The binder, a nanobody, covers a patch of large ribosomal subunit protein uL13 where loop segments lie beside helices, presenting a mixture of charged, polar and nonpolar side chains.

Target sequence: MTKTTQAPEIKNYVIDASGRTLGRVASEAASVLLGKKSTSFVKYRLLPVRVTIENAQKLWLSERRIKGKDYTHYTGYPGGLRTTSMSDLIEKKGISEVIRRAVDGMLPRNKLRNERMKRLTITD

Starting binder sequence: EVQLVESGGGVVQPGGSLRLSCAASGFTFKVHAMSWVRQAPGKGPEWVSSINLNGAYIMYADSVKGRFTISRDNSKNTLYLQMNSLRPEDTALYYCAKDLYKDEPFDRSSQGTLVTVSS

Structures and outcomes alike are computational: prediction, not an assay, decides each verdict. Residues are numbered sequentially along each chain, not by an antibody scheme. Each round makes one change to the incumbent, the best binder so far, and is judged against it. The starting design has no reliable placement on the target.

In round 1, with p.Asn52Tyr, the binder is predicted to hold the target less firmly. A small amide gives way to a large aromatic ring, but neither version is placed with confidence, so contacts cannot explain the loss. The change is dropped.

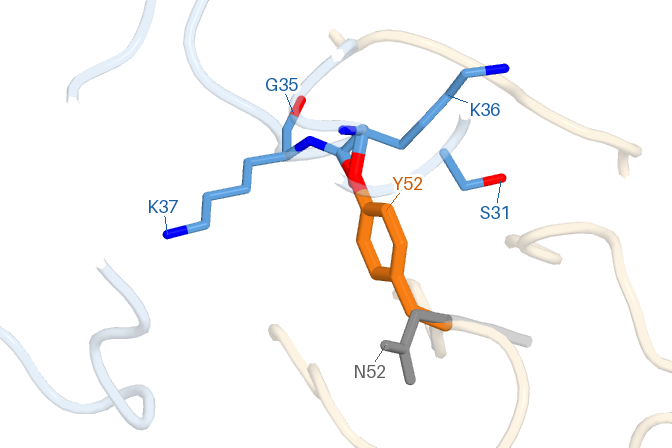
Close-up of p.Asn52Tyr with the earlier binder laid onto the new pose, showing the old side chain in gray, the new in orange, and target Ser31, Gly35, Lys36 and Lys37 in blue. The close-ups each come from a single predicted structure, whose polar contacts are dashed; the description keeps to bonds found in a majority of the models.

In round 2, p.Leu100Phe leaves predicted affinity compromised. The side chain stays hydrophobic but becomes larger and flatter. The binder's position remains uncertain, which leaves the cause open, and Leu100 stays.

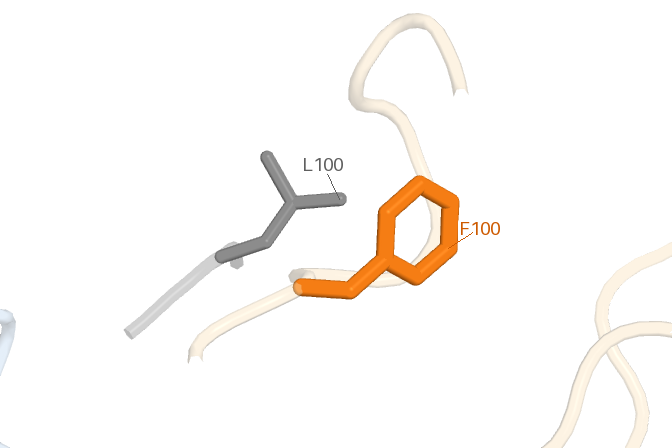
Close-up of p.Leu100Phe, with no target residue near enough to draw.

In round 3, with p.Ser35Tyr, the modelled complex seems more loosely bound. Tyrosine keeps a hydroxyl but needs far more room than serine. Again there is no dependable interface to interpret, and the starting design remains the incumbent.

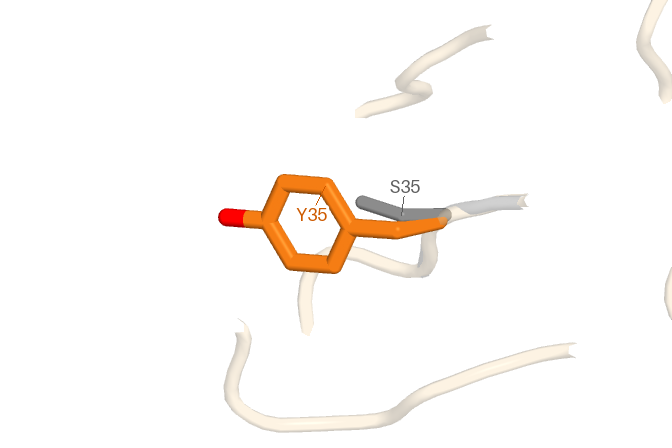
Close-up of p.Ser35Tyr, with the earlier binder laid onto the new pose and no target residue in drawing range.

In round 4, p.Leu53Phe yields a binder predicted to grip the target far more firmly than the incumbent. The complex now takes a well-defined arrangement, in which binder Phe53 rests against target Leu61, Ile90 and Ile95. These side chains form a hydrophobic patch, which a broad aromatic ring plausibly fills better than leucine does. The change is carried forward.

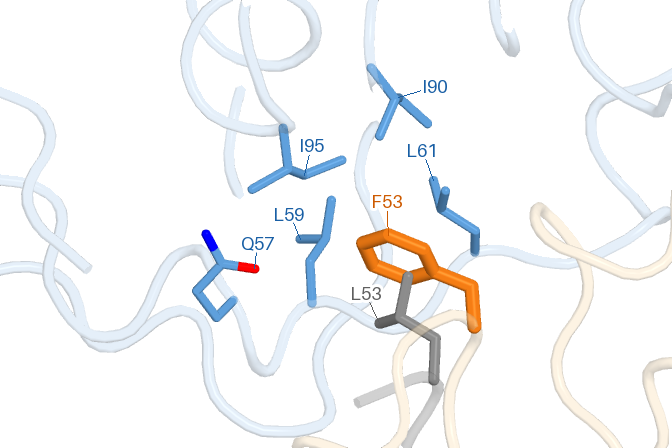
Close-up of p.Leu53Phe with target Gln57, Leu59, Leu61, Ile90 and Ile95.

In round 5, p.Asp99Arg appears detrimental to predicted binding. Binder Asp99 lies against target Ser62 and Glu63 and hydrogen-bonds to the Glu63 backbone, although the two negative charges sit close together. Arginine might seem a better partner for a glutamate, yet it only grazes target Trp60. The binder also shifts, bringing its Tyr101 against target Thr21. The backbone bond and local fit probably outweigh the charge repulsion, and Asp99 stays.

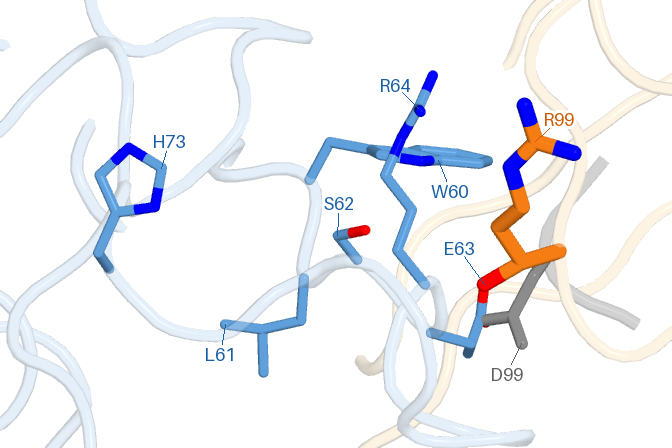
Close-up of p.Asp99Arg with target Trp60, Leu61, Ser62, Glu63, Arg64 and His73.

In round 6, with p.Asp99Val, the binder is expected to hold the target far less firmly. Valine removes the repulsion, but its side chain cannot hydrogen-bond, and it makes only a glancing contact with target Trp60. Both replacements give up the bond to the target Glu63 backbone, suggesting that this position needs a short hydrogen-bond acceptor. The incumbent stands.

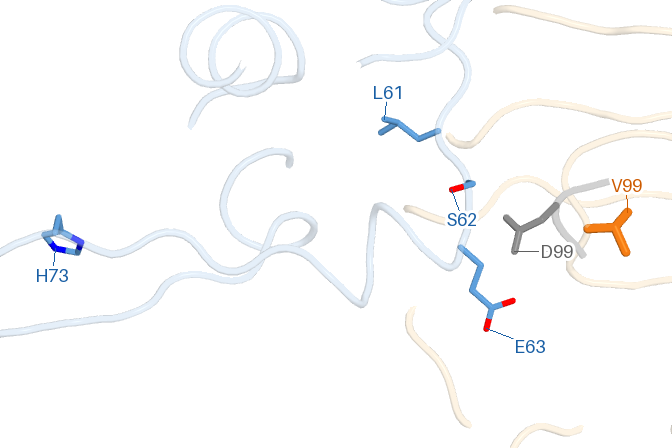
Close-up of p.Asp99Val with target Leu61, Ser62, Glu63 and His73.

In round 7, p.Ala33Tyr leaves computed affinity severely compromised. Binder Ala33 sits against target Trp60, and its backbone hydrogen-bonds to that of target Leu61. With tyrosine, the binder can no longer be placed reliably. The two main chains presumably approach too closely to admit a bulky ring, and the change is rejected.

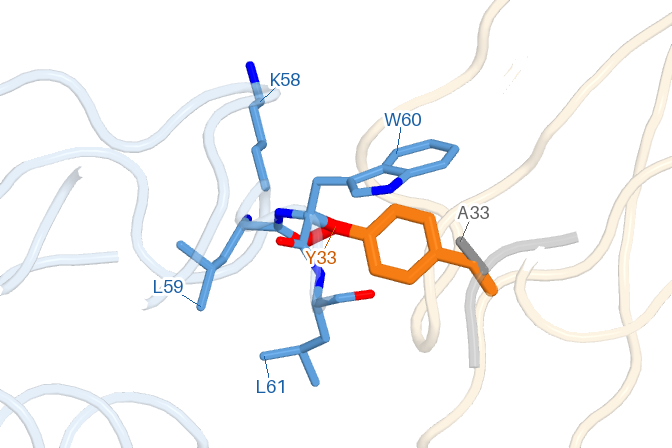
Close-up of p.Ala33Tyr with target Lys58, Leu59, Trp60 and Leu61.

In round 8, with p.Tyr101His, the modelled complex seems about as tightly bound. Binder Tyr101 leans on target Trp60 and hydrogen-bonds to the backbone of target Gly19. Histidine keeps the Trp60 contact without the bond, which implies that the bond is not essential here. The incumbent retains tyrosine.

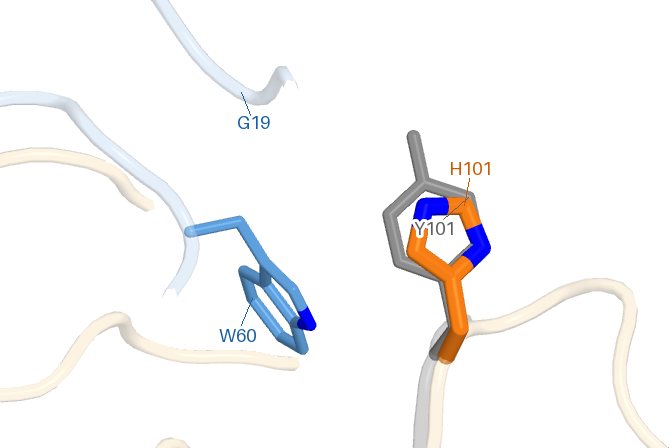
Close-up of p.Tyr101His with target Gly19 and Trp60.

In round 9, p.Ile58Thr appears inconsequential for predicted binding. Neither isoleucine nor the smaller, more polar threonine makes a lasting contact with the target, consistent with a position that contributes little to the interface. The change is not adopted.

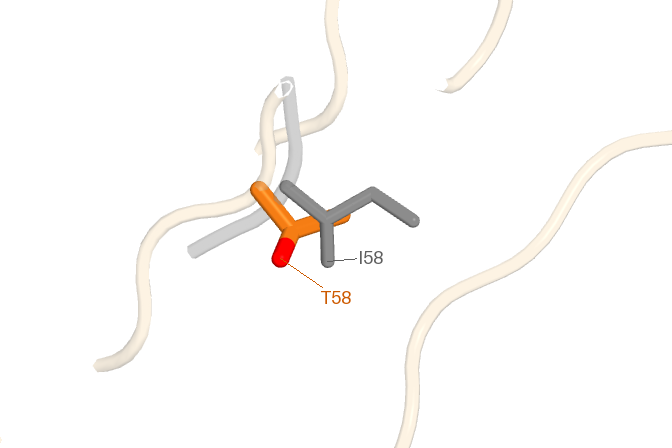
Close-up of p.Ile58Thr, with no target residue near enough to draw.

In round 10, p.Ala33Gly yields a binder predicted to grip the target more firmly than the incumbent. The main-chain hydrogen bond with target Leu61 survives, while binder residue 33 and Tyr57 both lose their packing against target Trp60. Those losses do not explain a gain. However, glycine ranks above alanine and tyrosine far below it, suggesting that this tight spot prefers minimal bulk. Gly33 joins the incumbent.

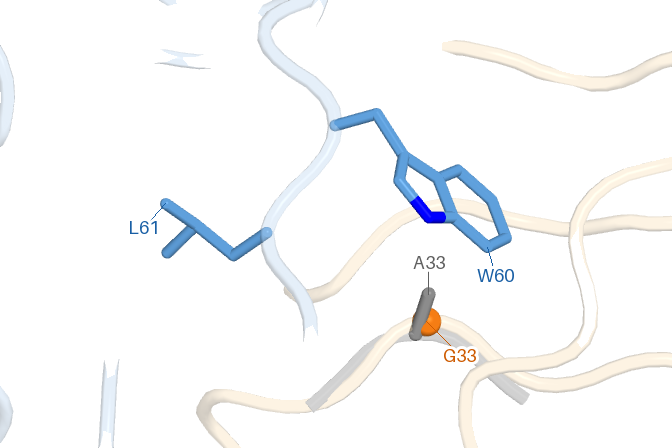
Close-up of p.Ala33Gly with target Trp60 and Leu61.

In round 11, with p.Phe53Lys, the binder is predicted to hold the target far less firmly. In the incumbent, Phe53 nestles against target Leu61 and Ile95, whereas the lysine variant has no trustworthy placement. Losing the ring and bringing a charge to a nonpolar patch probably removes an anchor of the interface. Phe53 stays.

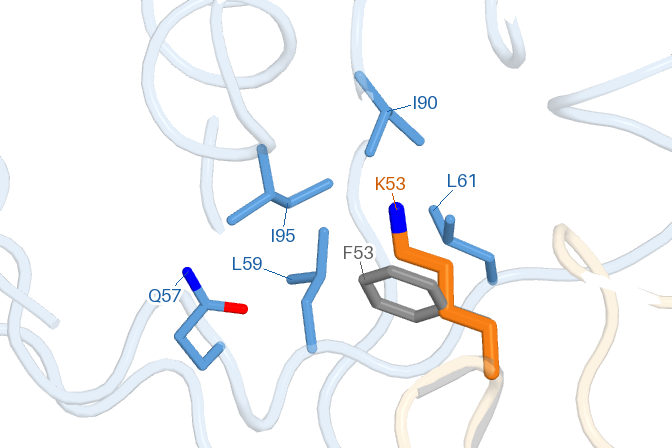
Close-up of p.Phe53Lys, with the variant laid onto the earlier design's pose beside target Gln57, Leu59, Leu61, Ile90 and Ile95.

In round 12, p.Lys98Asn leaves computed affinity essentially unaltered. Binder Lys98 forms a salt bridge with target Glu63, while the shorter, neutral asparagine has no persistent target contact. The bridge seems to add little, perhaps because pairing charges also costs them favorable interactions with water. The incumbent keeps Lys98.

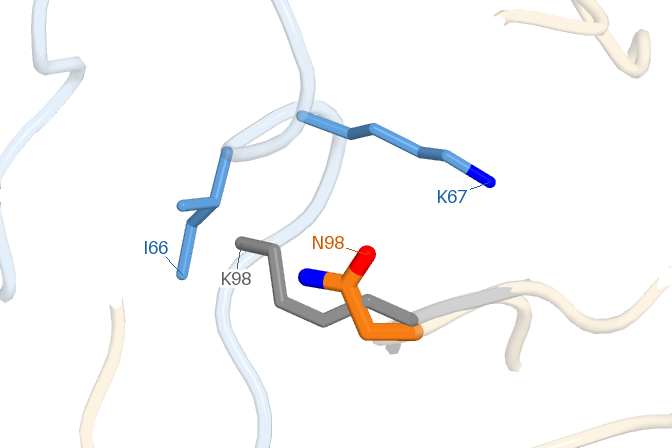
Close-up of p.Lys98Asn, with the earlier binder laid onto the new pose beside target Ile66 and Lys67.

In round 13, with p.His32Ser, the modelled complex seems more tightly bound. Binder His32 presses against target Glu63 and Ile66, whereas serine only brushes target Leu61 and Glu63. New packing appears elsewhere, between binder Val31 and target Glu63 and between binder Tyr101 and target Gly19. The smaller residue may let other parts of the binder settle closer. Ser32 is carried forward.

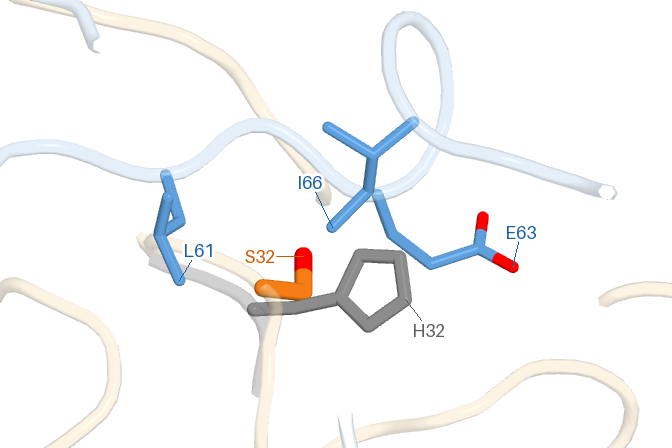
Close-up of p.His32Ser with target Leu61, Glu63 and Ile66.

In round 14, p.Val31Ser appears detrimental to predicted binding. Binder Val31 fits against Glu63, Ile66 and Ser87 on the target's helices, while serine merely skims these residues and target Leu61. Valine's branched, nonpolar side chain likely fills space that serine leaves open, so the benefit of shrinking positions 32 and 33 does not extend to their neighbor. Val31 stays.

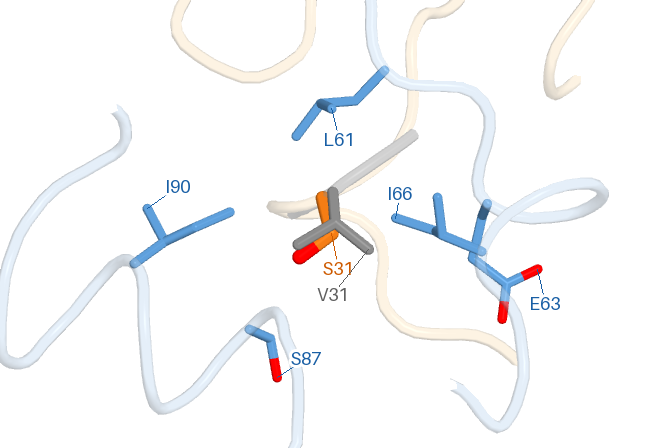
Close-up of p.Val31Ser with target Leu61, Glu63, Ile66, Ser87 and Ile90.

In round 15, p.Tyr101Lys yields a binder expected to grip the target more firmly than the incumbent. Like tyrosine, lysine lies against target Trp60 and hydrogen-bonds to the target Gly19 backbone, so the contacts alone do not account for the gain. Its flexible chain may serve both roles more comfortably than a rigid tyrosine, while the shorter histidine serves only one. Lys101 is adopted.

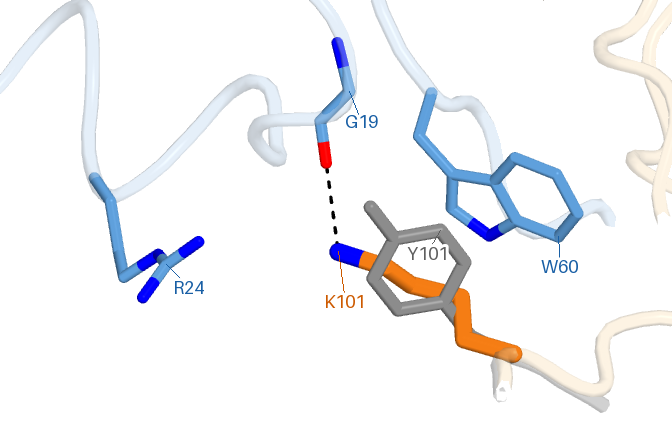
Close-up of p.Tyr101Lys with target Gly19, Arg24 and Trp60.

The best design overall combines p.His32Ser, p.Ala33Gly, p.Leu53Phe and p.Tyr101Lys. Its interface is modelled with confidence, and its predicted binding is far better than that of the starting design.

Final binder sequence: EVQLVESGGGVVQPGGSLRLSCAASGFTFKVSGMSWVRQAPGKGPEWVSSINFNGAYIMYADSVKGRFTISRDNSKNTLYLQMNSLRPEDTALYYCAKDLKKDEPFDRSSQGTLVTVSS

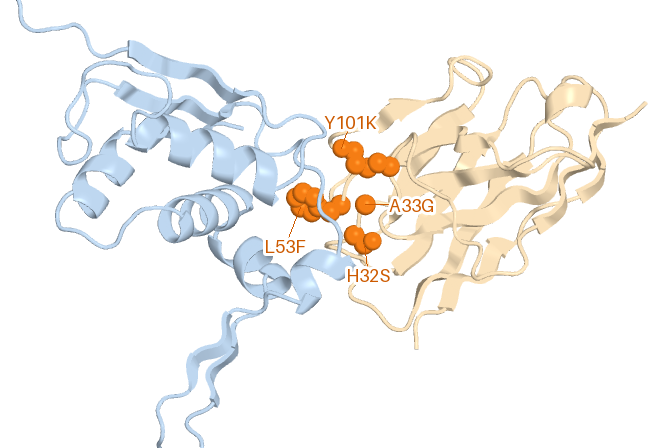
The whole final complex, with the target in pale blue, the binder in pale orange and the side chains that differ from the start as orange spheres.

Against this target, the predictions favor a phenylalanine at binder position 53, seated on target Leu61, Ile90 and Ile95, and a nonpolar valine at 31 against the helices. They favor small residues at 32 and 33, where the binder's main chain pairs with that of target Leu61. Aspartate is preferred at 99, bonding to the backbone of target Glu63 and Arg64 despite the nearby like charge, and lysine at 101, spanning target Trp60 and Gly19. In the final model, binder Asn52 also contacts target Trp60 and bonds to the backbone of target Gln57 and Leu59, though its only replacement is tested without a reliable pose.

Binder positions 58 and 98 tolerate the substitutions tried. The changes that the predictions most disfavor are bulk at 33, a charged lysine at 53 and loss of the aspartate at 99, and they also advise against trimming Val31 to serine.